A binder at this site has to satisfy charged side chains and exposed backbone groups while covering a surface built largely from small residues. Polar groups give up water when they are buried, so they generally need new partners. The target is an ABM domain-containing protein from Actinomycetes, possibly just one domain of it, and the binder is a nanobody.

Target sequence: MNSPQNPQNKAATTATAEASIQTEIIVAGRVFVPAEDVETFIAEAQSTYPIAAANPGNVLISFCVDDAATGTVTVLEQWTSQEALDRHLATPEVTALFTKWGPHMRNEVRKFDALNERDPRA

Starting nanobody: QLQLVETGGGLVKPGGSLRLSCVVSGFTVYTRAMAWVRQAPGKELEWVSSIKEKYGLIYYEDSVKGRFTISTDNAKNTLYLQMSSLKPEDTAVYYCARIVDGSVDDLSYYGHWGQGTQVTVSS

Structure prediction before any mutation:
């Protein structure tokens, strides 16, 4: 019996370099837009939620106003793979959002490799 | 430590029913795209059904629509496949898996797999 790209067929146990890698991607931090624009920005950013939901690799996407007076928006995303994130970023909807807002925002969002997901109280 | 464990397979006559279970540890099923995939004797792997429970997204390959139901139980972190009106051509090893990218029909993007459970439909 052929196993699907994972080494289960032999109890091979060594992590193959193929798609069985467990690393997920966390995208987290803040963006800052002009305070008068924050309501428009958040509505447009949140309009990408259906695109993320349709992507099999999206675990979480959340854009929330942290401080309206300073135009501060918290970004939290989680993706099962770098490839899933890349597909999301390449969609017309996300591309258009960045094209419009990129020149007008300060972006402190960073990407992290995530391993060993577990209950924080464990 | 990621683990997916399928149970519920067995021998059943045509027209019968089985429920497969996949107990998952190491990640939350509710927020991930999960799939059932099967391999009939001498055949390639075939996607059967997928679910992303958080968003209510459920898909079936054409030959099982109306006969199979995929679901999750978030409290038990478990994926199910309820199979009804079983036919001899449903005979296969059934695997649960997590989809980590791409589309449901490209199994190279499935990241974590269970060991499989045998379903045999025979008179």
């Amino acid at each position: 019996m052929n196993s699907p790209q994972n080494p289960q067929n032999k109890a091979a146990t060594t992590a193959t370099a193929e798609a069985s890698i467990q690393t997920e991607i966390i995208v987290a931090g803040r963006v800052f837009v002009p305070a008068e624009d924050v309501e428009t920005f958040i509505a447009e950013a949140q309009s990408t939620y259906p695109i993320a939901a349709a992507n099999p690799g999206n675990v979480l996407i959340s854009f929330c106003v942290d401080d309206a007076a300073t135009g501060t928006v918290t970004v939290l995303e989680q993706w099962t793979s770098q490839e899933a994130l890349d597909r999301h970023l390449a969609t017309p909807e996300v591309t258009a959002l960045f094209t419009k807002w990129g020149p007008h925002m300060r972006n402190e969002v960073r990407k992290f490799d995530a391993l060993n997901e577990r209950d924080p109280r464990a | 430590q990621l683990q997916l464990v399928e149970t519920g397979g067995g021998l059943v006559k045509p027209g019968g029913s089985l429920r497969l279970s996949c107990v998952v540890s190491g990640f939350t099923v509710y927020t991930r795209a999960m799939a059932w995939v099967r391999q009939a004797p001498g055949k390639e792997l075939e996607w059967v059904s997928s679910i992303k429970e958080k968003y209510g997204l459920i898909y079936y390959e054409d030959s099982v629509k109306g006969r199979f139901t995929i679901s999750t139980d978030n409290a038990k972190n478990t994926l199910y496949l309820q199979m009804s009106s079983l036919k001899p051509e449903d005979t296969a090893v059934y695997y649960c898996a997590r989809i980590v990218d791409g589309s449901v029909d490209d199994l190279s993007y499935y990241g974590h797999w269970g060991q499989g459970t045998q379903v045999t439909v025979s008179s």

Every structure and binding outcome here comes from computation, with nothing measured. Numbering runs sequentially along each chain and follows no antibody scheme.

In the starting model, CDR1 reaches target E24, E117 and P56, CDR2 meets the end of a helix around target A53, and CDR3 extends from target E24 to T80 through R87. Each design is compared with the parent sequence, meaning the best one so far.

The first design makes R32Q in CDR1, where the arginine forms salt bridges with target E24 and E117 and rests against V59. Computed binding goes down sharply, and the nanobody can no longer be placed reliably. Glutamine is shorter and uncharged, so it probably cannot hold the acidic pair.

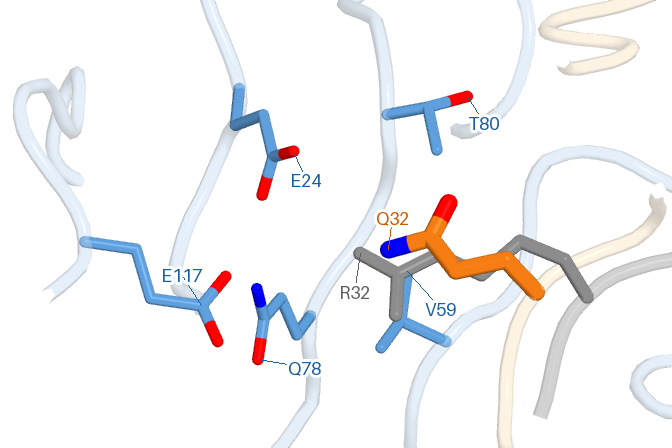
R32Q beside target E24, V59 and E117, with the old side chain in gray, the new one in orange and target residues in blue. In every panel, a dashed line is a polar contact in that particular model; the text goes by what most predictions agree on, which may be fewer bonds.

S108V changes a CDR3 serine that has no consistent contact with the target. Predicted binding is essentially unchanged, and the parent keeps serine. The nanobody shifts and the valine grazes target A11 and A12, apparently too lightly to matter.

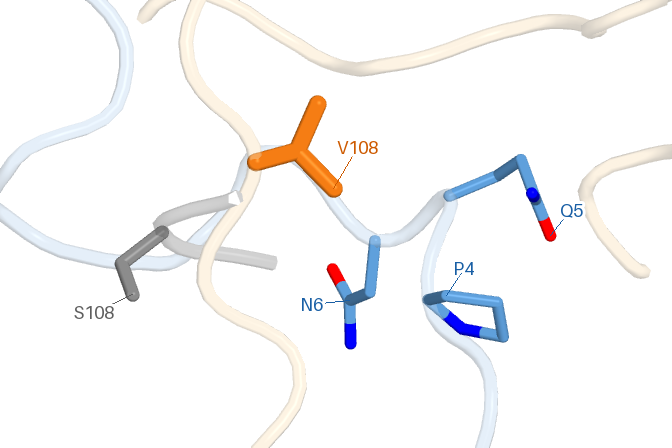
S108V with target P4, Q5 and N6.

R32Y puts an aromatic ring in place of the arginine that bridges target E24 and E117. This design ranks lower and yields no trustworthy binding arrangement. Tyrosine offers bulk and a hydroxyl, but these seem a poor substitute for positive charge.

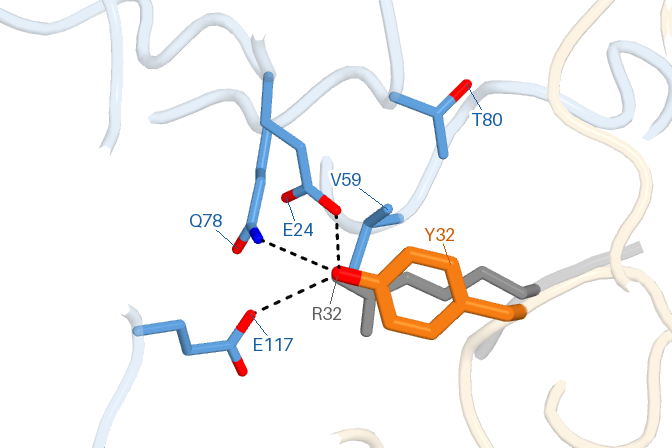
R32Y near target E24, V59 and E117.

G111L adds a hydrophobic side chain at a CDR3 position with no stable target contact. Predicted binding is weaker, and the model of the complex becomes uncertain. The contacts do not explain why, though the loop may have trouble accommodating leucine.

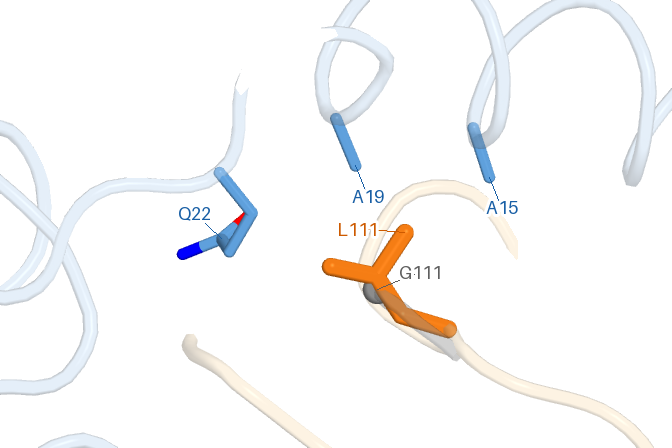
G111L with target A15, A19 and Q22.

In CDR2, K52H replaces a lysine that hydrogen bonds to the backbone of target A53, N55 and N58. The mutation is predicted to be strongly deleterious, leaving no reliable placement. Backbone carbonyls at the end of a helix welcome a positive donor, and histidine, shorter and mostly neutral, probably cannot serve them as lysine does.

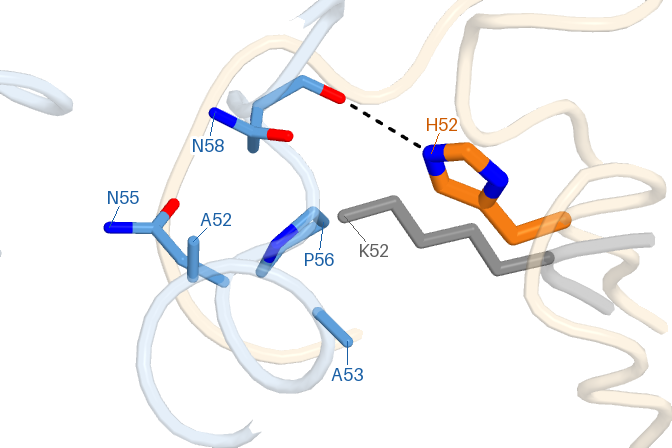
K52H beside target A53, N55 and N58.

D101N removes the charge from a CDR3 residue that lies against target E83 and A84 and pairs with R87. It ranks about level with the parent and is not kept. The nanobody moves, and asparagine retains the packing without the salt bridge. That bridge may be worth little overall, perhaps because it also puts aspartate beside the negative target E83.

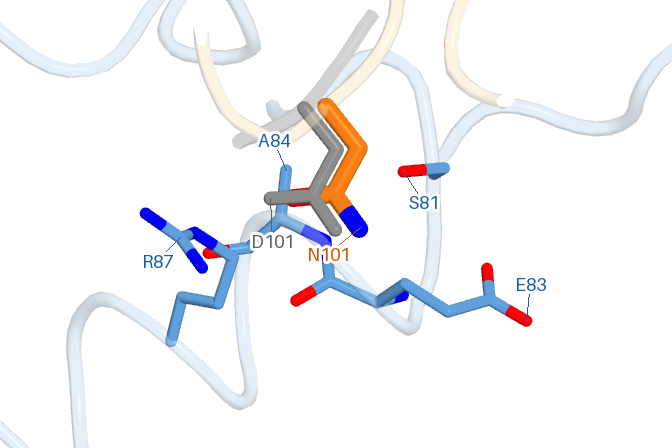
D101N with target E83, A84 and R87.

K52Y offers tyrosine to the target backbone at A53, N55 and N58, where the lysine makes its hydrogen bonds. Predicted binding is much weaker, with no dependable model of the complex. Since neither ring can stand in for lysine, the site probably needs a compact positive tip on a flexible chain.

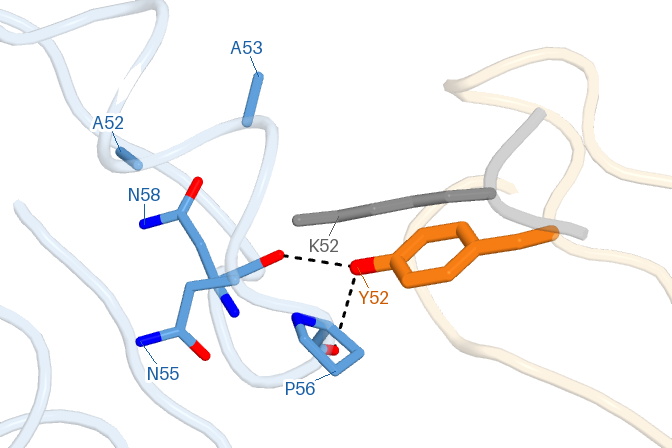
K52Y near target A53, N55 and N58.

A33S adds a hydroxyl to the CDR1 alanine that sits against target P56. Computed binding goes up, and this becomes the parent sequence. Serine keeps the packing and adds a hydrogen bond to the proline's backbone, while binder framework Y95 gains contact with target P7. The likely benefit is a new polar partner for very little extra volume.

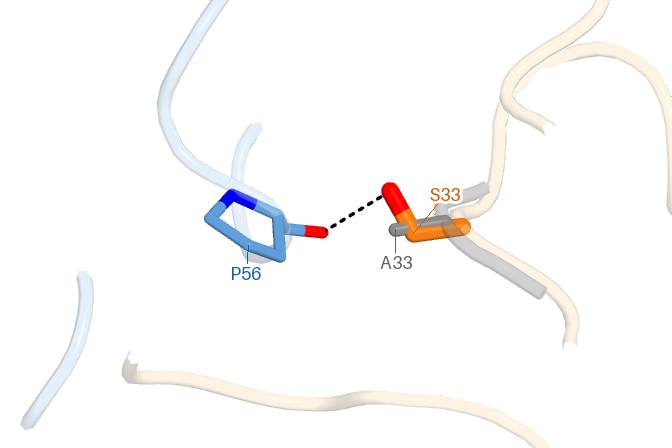
A33S next to target P56.

Y55E exchanges the CDR2 tyrosine resting on target A53 for glutamate. Predicted binding is improved, so the parent now carries A33S/Y55E. Glutamate touches the same alanine, which leaves the gain unexplained by contacts. One possibility is that its charge balances the binder's nearby K52 and K54.

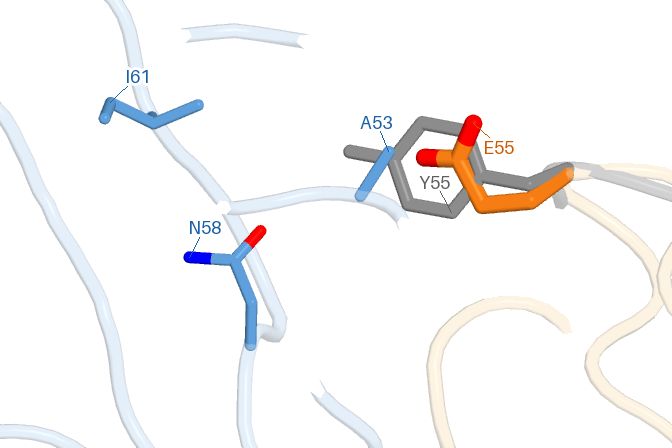
Y55E with target A53, N58 and I61.

T31Y enlarges a CDR1 residue that only brushes target N58 and V59. The design ranks lower. Tyrosine does pack against target V59, but binder K54 loses its hydrogen bond to that residue's backbone, suggesting that the ring costs more than it contributes.

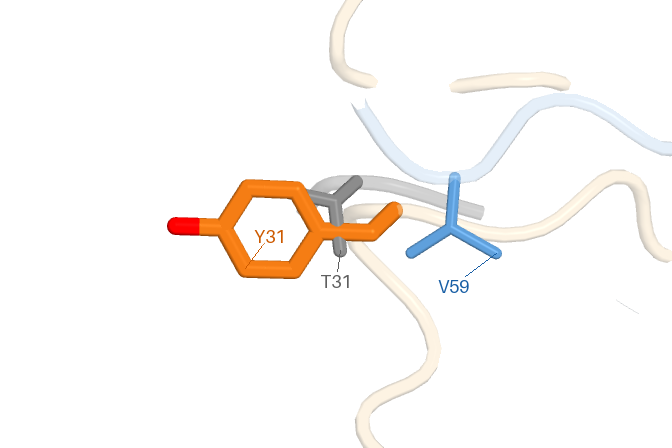
T31Y beside target V59.

Y109P replaces a CDR3 tyrosine that hydrogen bonds to target R87. Predicted binding is reduced. Proline makes no lasting contact, and as the nanobody shifts, binder Y95 comes off target P7 and binder D101 off target A84. Both the missing side chain and proline's constrained backbone could be responsible.

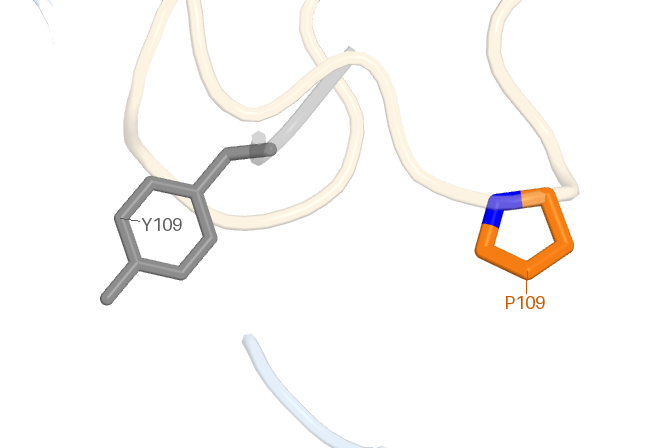
Y109P, with the old binder laid onto the new pose and no target residue close enough to be drawn.

E55K reverses the charge of the CDR2 residue lying against target A53. Computed binding goes down. Lysine still touches the alanine, but the binder repositions and its K54 loses the hydrogen bond to the backbone of target V59. Crowding another positive charge beside binder K52 and K54 may unsettle the loop, which would fit glutamate also outranking tyrosine.

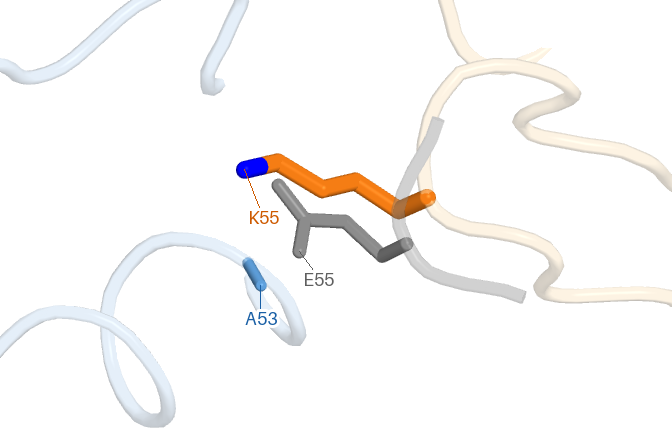
E55K next to target A53.

D101G removes the side chain that packs against target E83 and A84 and forms the salt bridge to R87. The mutation is predicted to be beneficial and joins A33S/Y55E in the parent sequence. Glycine only skims target P56, S81, E83 and A84, but the backbone of binder G102 now hydrogen bonds to target E83, and binder Y109 packs against that same glutamate. Since neutralizing the aspartate made little difference, the gain probably comes from extra room or backbone freedom.

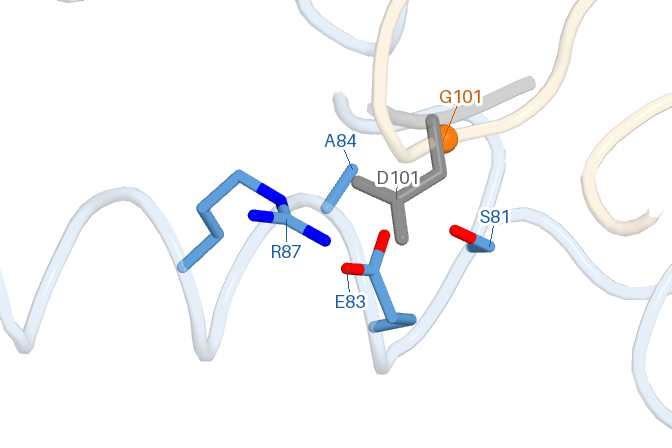
D101G with target S81, E83, A84 and R87.

R32K keeps the positive charge at the position that pairs with target E24 and E117 and touches V59. Predicted binding is weaker. Lysine contacts target V59 and T80 and retains the bridge to E117, but loses E24. Charge alone seems insufficient here, as arginine's broad guanidinium group can span both carboxylates.

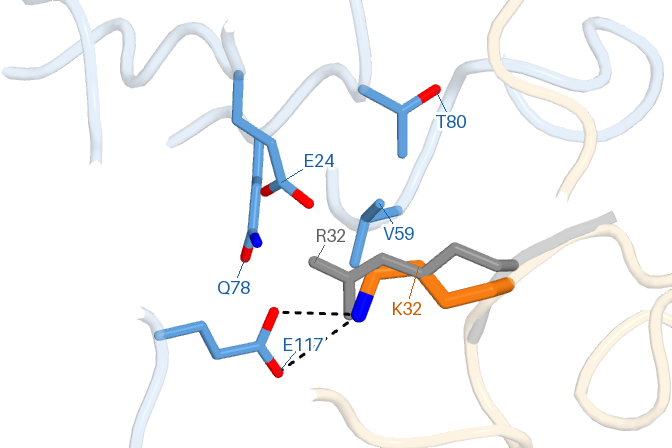
R32K among target E24, V59, T80 and E117.

G111N places a polar side chain at the CDR3 glycine that lacks a regular target partner. It is predicted to be neutral, and the parent keeps glycine. Asparagine makes only glancing contact with target Q5. The position evidently tolerates a side chain, so leucine's trouble may lie in its shape or hydrophobicity.

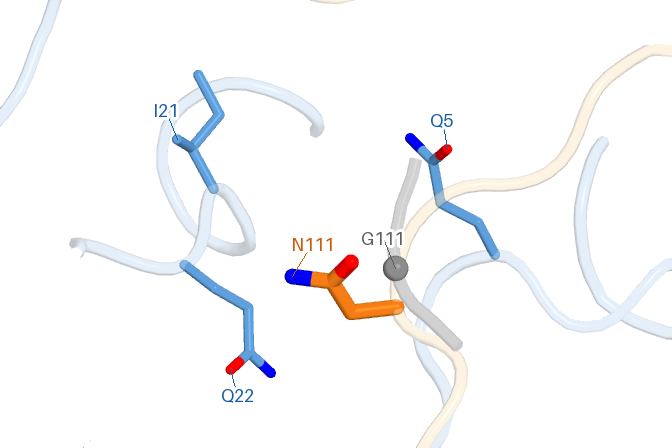
G111N with target Q5, I21 and Q22.

G101Y introduces a large ring where glycine lightly touches target P56, S81, E83 and A84. This design ranks far lower. Tyrosine packs against target E83, A84 and R87, but the nanobody shifts: its V100 stops packing against target S81, and its G102 and Y109 lose their contacts with target E83. The ring probably takes up the space that lets those neighbors settle.

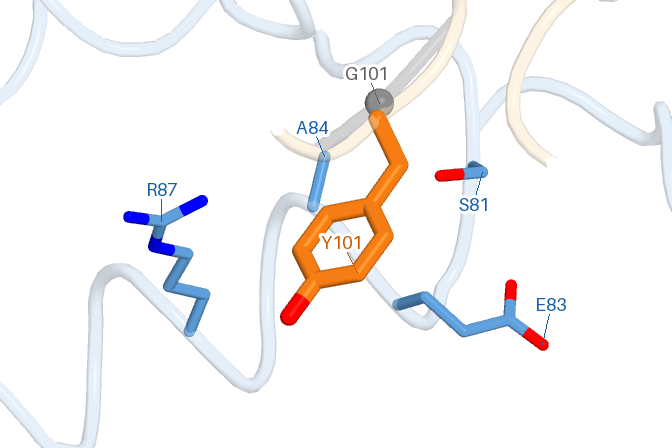
G101Y beside target S81, E83, A84 and R87.

The best design overall is A33S/Y55E/D101G, with much stronger predicted binding than the starting nanobody and a confidently modelled interface.

Its sequence: QLQLVETGGGLVKPGGSLRLSCVVSGFTVYTRSMAWVRQAPGKELEWVSSIKEKEGLIYYEDSVKGRFTISTDNAKNTLYLQMSSLKPEDTAVYYCARIVGGSVDDLSYYGHWGQGTQVTVSS

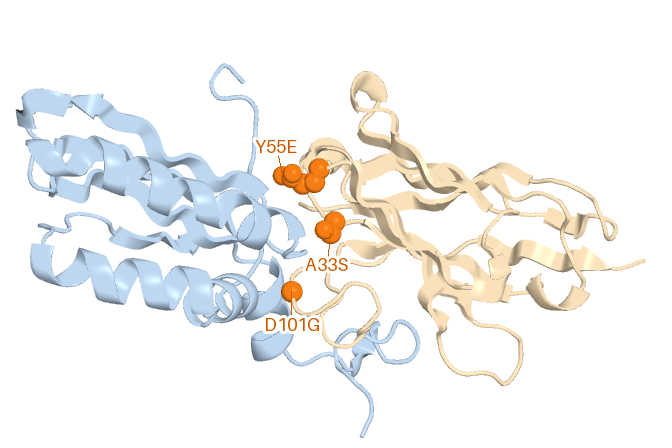
The whole final complex, with the target in pale blue, the binder in pale orange and the side chains that differ from the start as orange spheres.

For this target, the predictions favor two specific positive residues on the binder: arginine at 32 to span target E24 and E117, and lysine at 52 to engage the backbone of target A53, N55 and N58. Around them, they favor a small hydrogen bond donor at binder position 33 against target P56, glutamate at binder position 55, and glycine at 101, which appears to let G102 and Y109 reach target E83. The modelled interface also uses binder R98 against target E24, I99 against target P56, and V100 against target T80 and S81, although no design varies these.

On the binder, the predictions argue against replacing R32 or K52, and against tyrosine at 31 or 101, lysine at 55, proline at 109 and leucine at 111. Added packing is disfavored when it costs a neighbor its hydrogen bond, particularly those from binder K54 to target V59 and from binder G102 to target E83.